Swapping side chains on a minibinder for an actinomycete ATP/GTP-binding protein

The surface this minibinder covers on its target, an ATP/GTP-binding protein from Actinomycetes, is mostly loop. Two stretches bearing prolines and other nonpolar residues form one patch, and a short helix and tail at the C-terminus lie alongside.

Target sequence: MWTPADDTGTTSLDSPESLAHAAYDRLQPPTPVIVASPPGDQLVNLPTWLWIDQWKPVSASASTPGASVAATATPTSVTWTTGDGSTVTCVGPGTPYTVGIDPMSTSPDCGHVYRRSSASMPGQTFPVTATVHWTVTWSGAGQDGTFPDMTTTGSAGFRVAESQALNTSGG

Starting binder, 74 residues: DKEFEKLSSLLIKNFYYLTQEEFLSIKYDEKSYKKIRDKFRKFAKKLGVFKSKKVEKRIMKEFKKFWEKLKKER

This is the structural model for those sequences.
């Protein structure tokens, strides 16, 4: 006599590991908000400072009457593609530019200097991306562990102008 | 010429943003203008935008226009 296959693909939600997967599925790390100095169009040879607002852990939880588990995604690095063929990886959110320092200062931790304009690009912008890497851990019910890293990606178009267009027949 | 004005405006706008704390704390008089103007000239020189004396003269004229506009708004 055939009996149906046993409960496949599920474990008790009372197990810490099953609750951890439920918490993991609820994690919603945000799309990064790209911020740069200068705040508008960039200039060739003027240092660009790059940073991410809202650089903080996010958490989610799952529970039963007898157990509770939390999963936490913690941002650890951001990888920038600057649209001009460069890639910049920063260990942290970057440093916001503080007005009043030397305008020619480079970022101490997360920056780029464009050496050509974006004029030849579609839309006259470089396609910039920022990909935040999140380490995921969980704990609860007397146990802990990790999950695979998560990533979230934001994008923006940067217009970069160059001084060559400032030439006039006056020189 | 419209491209020149657009790019010189961008140069001035970026300088203004990066130094805006000085603009907030400064009196809009002739002594202060000369101090800020000299800082702007140095900034633009470091960026290599002064390809000729005529280009410099035009850009500095645009900077003076920008200053006069800010002065009127105060």
């Amino acid at each position: 006599m055939w009996t149906p296959a046993d409960d496949t693909g599920t474990t008790s939600l009372d197990s810490p590991e099953s609750l951890a997967h439920a918490a993991y599925d609820r994690l919603q790390p945000p799309t990064p908000v790209i911020v740069a100095s200068p705040p508008g169009d960039q200039l060739v040879n003027l240092p660009t400072w790059l940073w991410i607002d809202q650089w903080k852990p996010v958490s989610a939880s799952a529970s039963t009457p007898g157990a509770s588990v939390a999963a936490t995604a913690t941002p650890t690095s951001v990888t920038w593609t600057t649209g001009d063929g460069s890639t910049v990886t920063c260990v942290g959110p970057g440093t916001p530019y503080t007005v009043g320092i030397d305008p020619m200062s480079t970022s101490p931790d997360c920056g780029h200097v464009y050496r050509r304009s974006s004029a030849s690009m579609p839309g006259q912008t470089f396609p910039v991306t920022a990909t935040v890497h999140w380490t995921v851990t969980w704990s609860g019910a007397g146990q802990d562990g990790t999950f695979p890293d998560m990533t979230t990606t934001g994008s923006a178009g940067f217009r970069v102008a160059e001084s060559q267009a400032l030439n006039t027949s006056g020189g | 010429d419209k491209e020149f004005e657009k790019l010189s405006s961008l140069l001035i706008k970026n300088f203004y943003y990066l130094t805006q704390e000085e603009f907030l704390s400064i009196k809009y008089d002739e002594k202060s203008y000369k101090k800020i103007r000299d800082k702007f000239r140095k900034f633009a020189k470091k960026l290599g935008v002064f390809k000729s004396k005529k280009v410099e003269k035009r850009i500095m004229k645009e900077f003076k226009k920008f200053w006069e506009k800010l002065k009127k708004e105060r």

The binder's first two helices lie across the loop patch, which includes target Leu43, Leu46 and Pro103, and its first helix also reaches target Leu166 in the C-terminal helix. All structures and binding outcomes here are computed, not measured. Each mutant is compared with the baseline, the best design up to that point.

1. Can I order Q20K without losing binding? Prediction: yes, binding should improve. Binder Gln20, in the first helix, rests against target Val99, whereas lysine makes no lasting contact. The contacts do not explain the gain, though the added positive charge may suit a target that is acidic overall. Q20K joins the baseline.

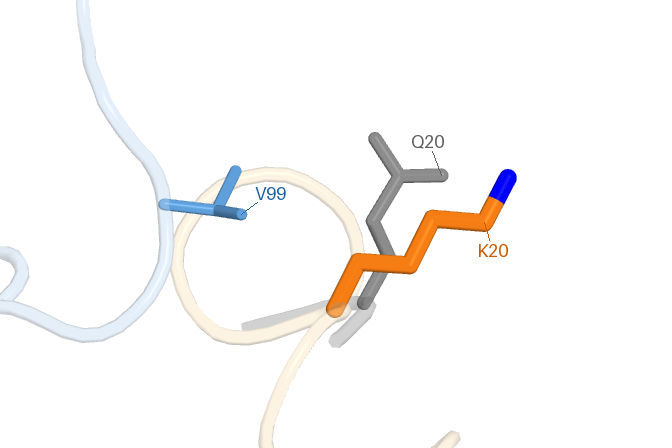
Q20K beside target Val99, with the old side chain in gray, the new one in orange and the target in blue. Each close-up shows one of several predicted models, with close polar atoms joined by dashes; the text follows the consensus of the predictions, so the two can differ.

2. Is S52T an upgrade or a downgrade? Prediction: neither, a sideways move. Binder Ser52 sits in a loop with no regular partner on the target, and threonine only grazes target Asn167. The extra methyl group seems to add little, and the baseline keeps serine.

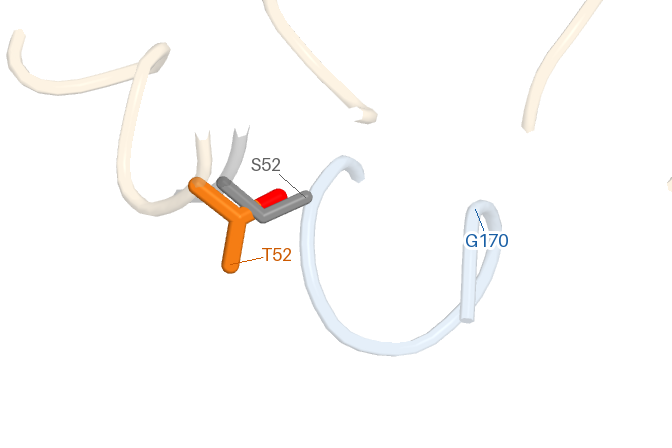
S52T, shown with target Gly170.

3. Would the L47M mutant bind better or less well than the baseline? Prediction: far less well. Binder Leu47, in the second helix, nestles against target Asn45, Leu46 and Met104. Methionine keeps these partners and adds target Leu43, but binder Asn14 loses its hydrogen bond to the backbone of target Asp41, and binder Leu7 leaves target Ser163. The longer side chain may shift how this particular baseline sits on the target. Leucine stays.

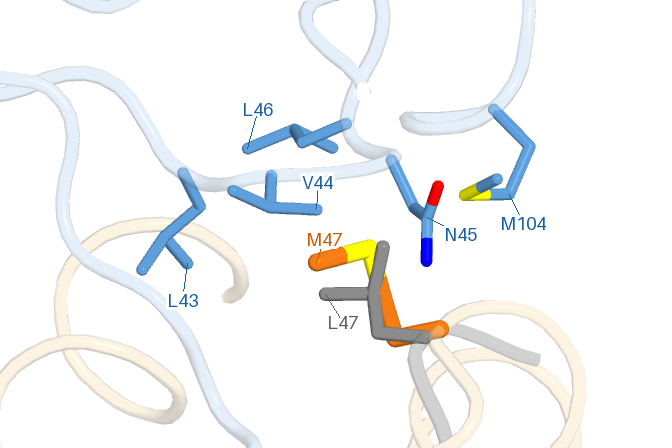
L47M among target Leu43, Val44, Asn45, Leu46 and Met104.

4. What is the verdict on F43L with K51R? Prediction: detrimental. In the binder's second helix, Phe43 spans target Leu46, Pro103 and Met104, and the smaller leucine no longer reaches Leu46. At binder loop position 51, arginine keeps lysine's hydrogen bond to target Ser163 but leans on Gln164 instead. Thinner coverage of the nonpolar patch is a plausible cause, although either swap could contribute. Neither is kept.

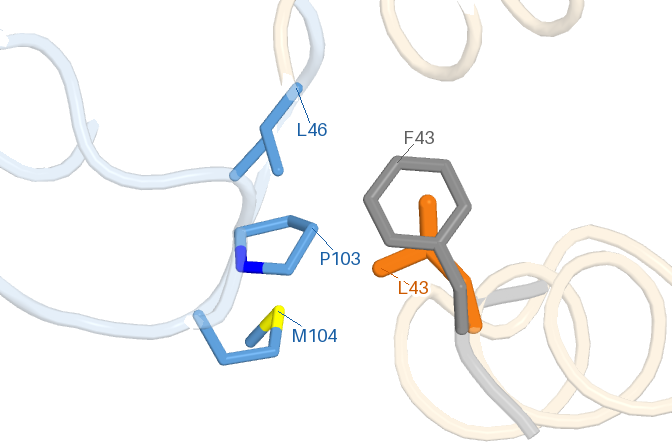
F43L with target Leu46, Pro103 and Met104.

5. Can I order L7A with V49I and keep binding intact? Prediction: no, binding likely drops. Binder Leu7, in the first helix, touches target Ser163 and Leu166, while alanine reaches only Leu166. At binder loop position 49, valine and isoleucine both meet those same residues. This points tentatively to the lost bulk at position 7, but the swaps are not tested apart. The baseline stands.

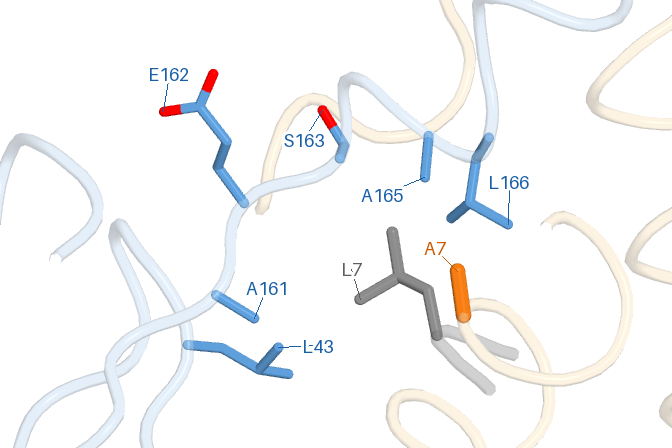
L7A with nearby target residues, including Ser163, Ala165 and Leu166.

6. For binding, is F4A an upgrade or a downgrade? Prediction: a downgrade. Binder Phe4, early in the first helix, lies against target Leu166, which alanine scarcely reaches. Binder Ile59 picks up contact with that leucine, but the hydrogen bond from binder Asn14 to target Asp41 disappears. The ring may help position the whole helix, and it is retained.

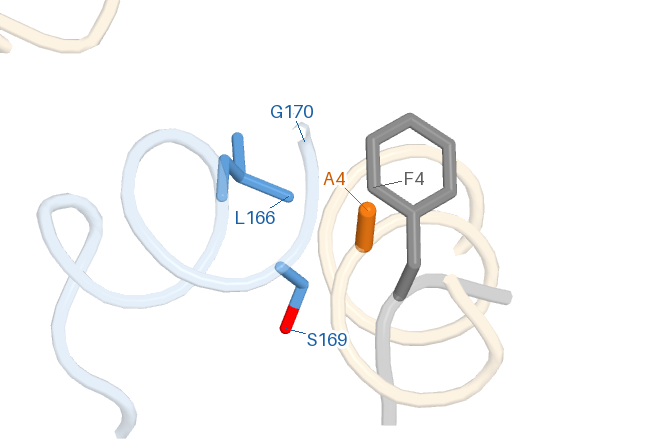
F4A near target Leu166, Ser169 and Gly170.

7. How well would the F4L mutant bind compared with the baseline? Prediction: less well. Leucine preserves the contact with target Leu166, yet binder Asn14 again loses its bond to target Asp41. Together with the alanine result, this suggests that a nonpolar contact is not enough and that the ring's size or shape matters. Binder Phe4 stays.

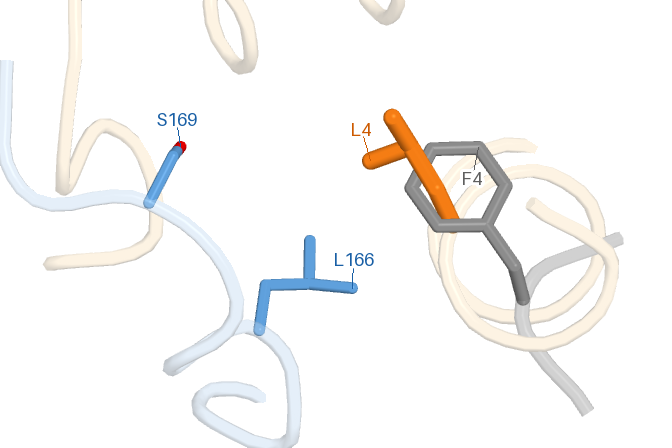
F4L near target Leu166 and Ser169.

8. Verdict on E21K with F50M? Prediction: beneficial. At position 21 in the binder's first helix, lysine rests on target Val99 just as glutamate does. In the binder loop, Phe50 has no settled contact, but the backbone of Met50 hydrogen-bonds to target Asn167, as the backbones of binder Gly48 and Lys51 now do too. Binder Ser8 also meets target Leu166. Methionine may let the loop settle against the target's helix, and the charge reversal may help as well, so neither earns sole credit. Both join the baseline.

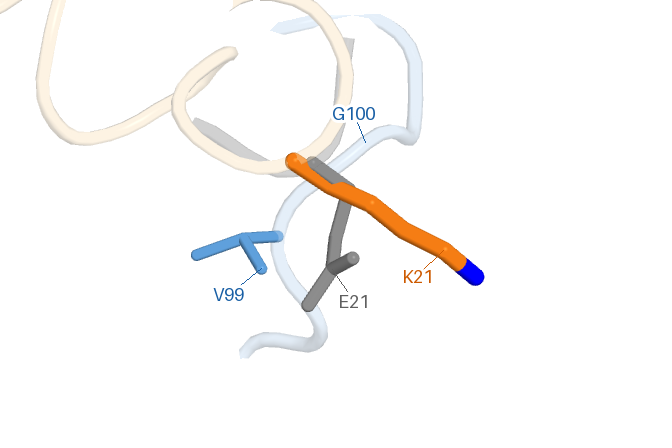
E21K beside target Val99 and Gly100.

9. Can I order L18D with L47W without losing binding? Prediction: no, binding likely drops sharply. Binder Leu18, in the first helix, fits against target Leu46, Tyr97 and Pro103, while its backbone hydrogen-bonds to Tyr97 and Gly100. Binder Leu47 covers the adjoining surface. The mutant cannot be placed reliably on the target, so its contacts are unknown. Burying aspartate's charge or crowding in tryptophan could each be costly. Both swaps are discarded.

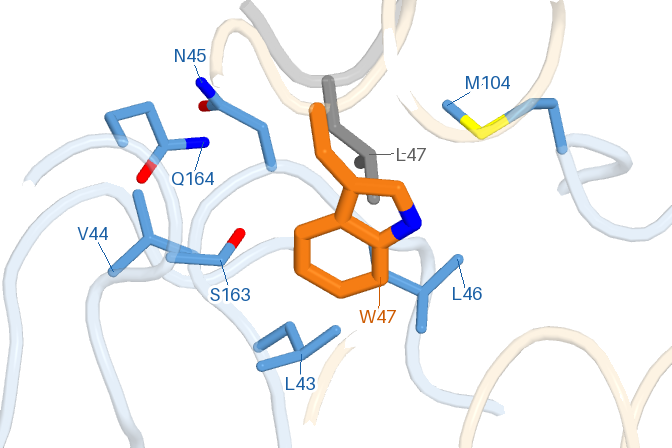
L47W laid onto the baseline's pose, with target residues including Asn45, Leu46, Met104 and Gln164.

10. Is K21A with M50F an upgrade or a downgrade? Prediction: a downgrade. Binder Ala21 still touches target Val99. With phenylalanine back at position 50, the binder loop's backbone bonds to target Asn167 vanish, along with the contact between binder Ser8 and target Leu166. This strengthens the case that methionine supports the loop's fit, although the loss of lysine's charge may also count. The baseline keeps Lys21 and Met50.

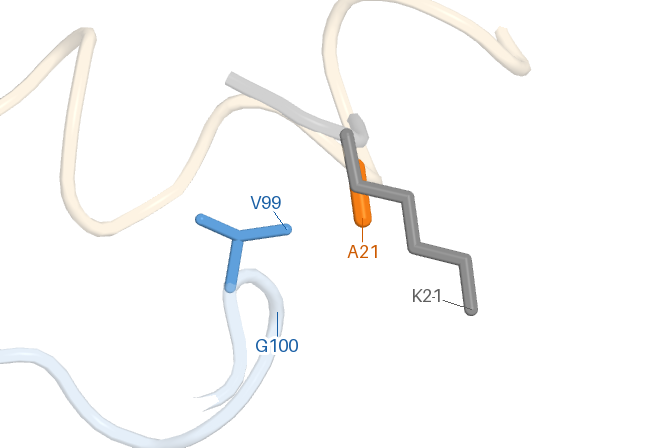
K21A beside target Val99 and Gly100.

11. Would L24D with V55T bind better or less well than the baseline? Prediction: about as well. Position 24, in the binder's first helix, makes no sustained contact with either side chain. Binder Val55, in the third helix, sits against target Leu166 and Asn167, which threonine only brushes. Meanwhile, contact with target Pro38 passes from binder Tyr17 to Leu18. These parts of the interface seem to have some give. Neither swap is adopted.

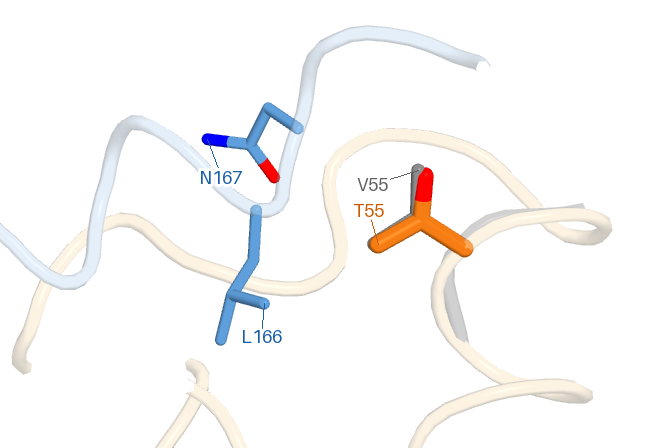
V55T with target Leu166 and Asn167.

12. Verdict on N14W? Prediction: strongly detrimental. Binder Asn14, in the first helix, tucks among target Pro38, Leu43 and Leu46 and hydrogen-bonds to the backbone of Asp41. With tryptophan, no trustworthy bound arrangement emerges. The large ring probably neither fits this space nor reproduces the small amide's bond. Asparagine remains.

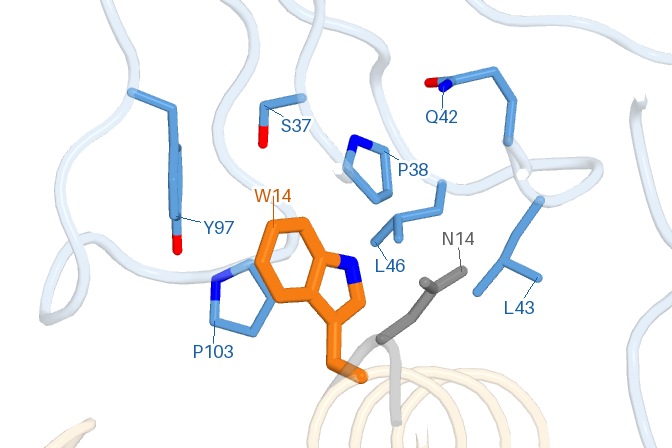
N14W amid target residues including Pro38, Gln42, Leu43 and Leu46.

13. Can I order K46L with L47M and keep binding intact? Prediction: yes, binding should hold steady. Position 46, in the binder's second helix, touches target Met104 as lysine or leucine. Binder Met47 keeps leucine's partners and again adds target Leu43, while binder Val49 leaves target Leu166 and binder Met50 loses its bond to target Asn167. Unlike in mutant 3, binder Asn14 keeps its hydrogen bond. Either K46L or the swaps adopted since then may make methionine tolerable. The baseline is unchanged.

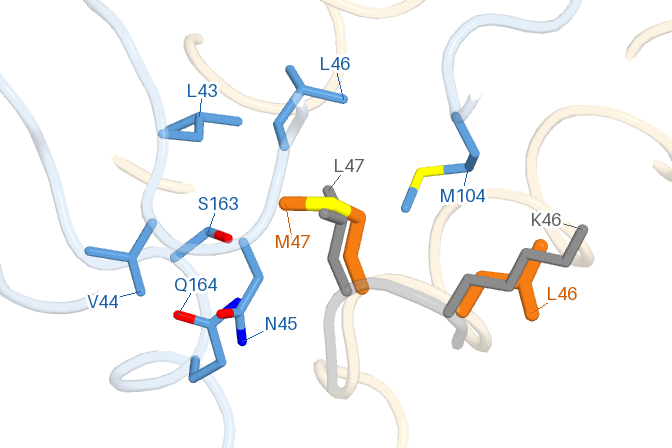
L47M and K46L with target residues including Leu43, Asn45, Leu46 and Met104.

14. Is K27E an upgrade or a downgrade? Prediction: neither. Position 27 lies in a binder loop, where neither lysine nor glutamate engages the target, which is probably why reversing the charge matters so little. Lysine stays.

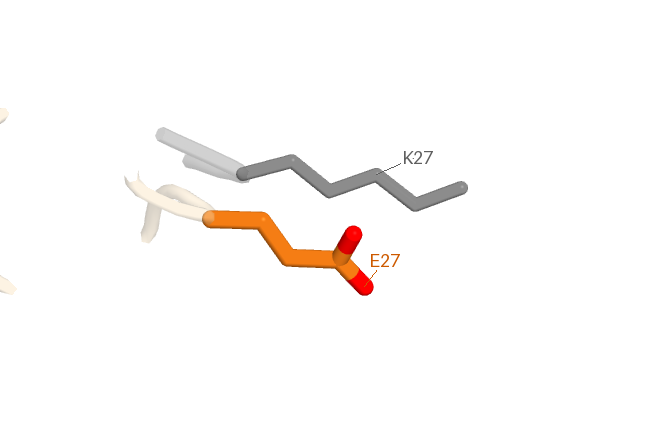
K27E, with no target residue close enough to draw.

15. How well would the E62R mutant bind compared with the baseline? Prediction: about as well. Binder Glu62, in the third helix, has no stable target partner, and arginine finds none either. Extra positive charge does not appear to help just anywhere, and the swap is left out.

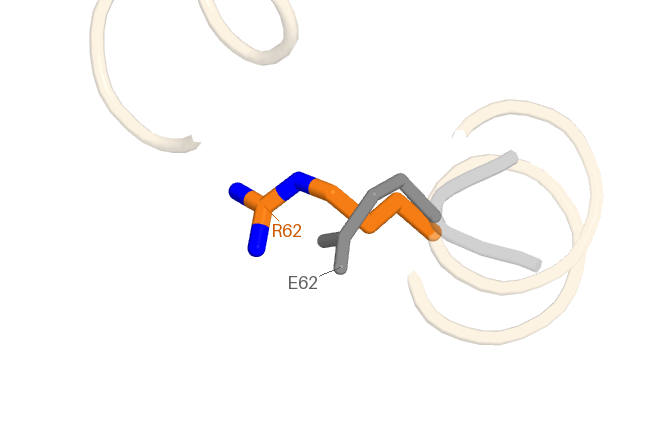
E62R, with no target residue near enough to show.

16. Verdict on S8V with L10R? Prediction: strongly detrimental. Both lie in the binder's first helix. Valine gives up serine's contact with target Leu166. Binder Leu10 lies against target Asp41 and Leu43, whereas arginine trades Leu43 for Ala161 and forms a salt bridge with Asp41, close to the like charge of target Arg159. Binder Phe4, Tyr17 and Met50 also lose contacts. Repulsion and disturbed packing plausibly outweigh the salt bridge, though each swap's share is unknown. Neither is kept.

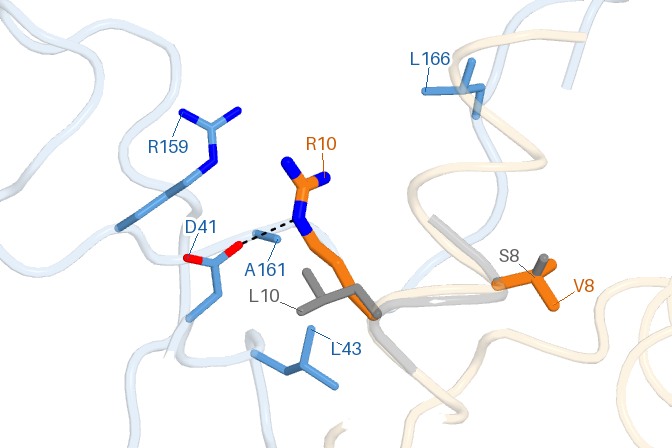
L10R and S8V with target Asp41, Leu43, Arg159, Ala161 and Leu166.

17. Can I order E3A without losing binding? Prediction: yes, binding should hold steady. Near the start of the binder's first helix, neither glutamate nor alanine stays in touch with the target. Binder Leu18 gains a contact with target Pro38, to no evident benefit. The baseline keeps Glu3.

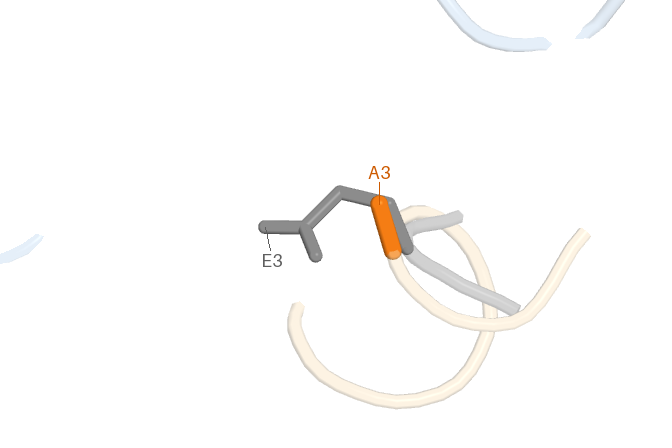
E3A, with no target residue within drawing distance.

The best design is mutant 8, which carries Q20K, E21K and F50M. It is predicted to bind far better than the starting binder, and its interface is modelled with confidence.

Final sequence: DKEFEKLSSLLIKNFYYLTKKEFLSIKYDEKSYKKIRDKFRKFAKKLGVMKSKKVEKRIMKEFKKFWEKLKKER

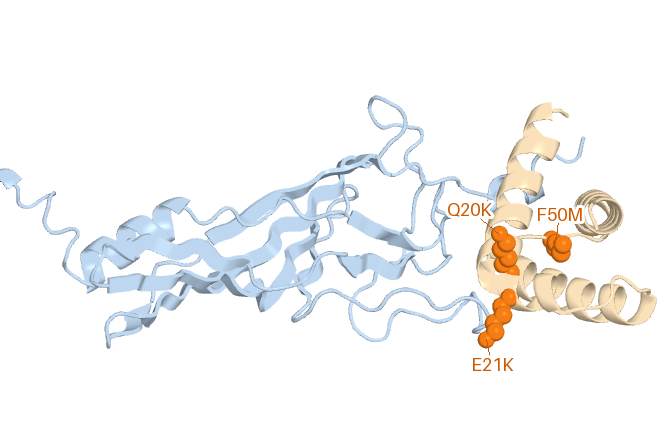
The whole final complex, with the target in pale blue, the binder in pale orange and the side chains that differ from the start as orange spheres.

On the target's loop patch, the predictions favor closely fitting nonpolar side chains around a small polar one. Binder Leu10, Leu18, Phe43 and Leu47 cover target Leu43, Leu46, Pro103 and Met104, while binder Asn14 bonds to the backbone of target Asp41. The evidence for binder positions 10, 18 and 43 comes only from paired swaps.

At the target's C-terminal helix, the predictions favor an aromatic ring at binder position 4, and probably leucine at 7, against target Leu166. They also favor a binder loop whose backbone bonds to target Asn167, as seen with binder Met50. Lysine is favored at binder position 20 and possibly at 21, while charge changes at 3, 24, 27 and 62 make little predicted difference.

On the binder, the predictions argue against shrinking Phe4 or putting a bulky ring at 14 and, less certainly, against arginine at 10, aspartate at 18, a smaller side chain at 43 or tryptophan at 47. Methionine at 47 is a risk that appears to depend on the surrounding sequence. A new contact or salt bridge brings no predicted gain in the mutants where it comes at the cost of the hydrogen bonds to target Asp41 or Asn167.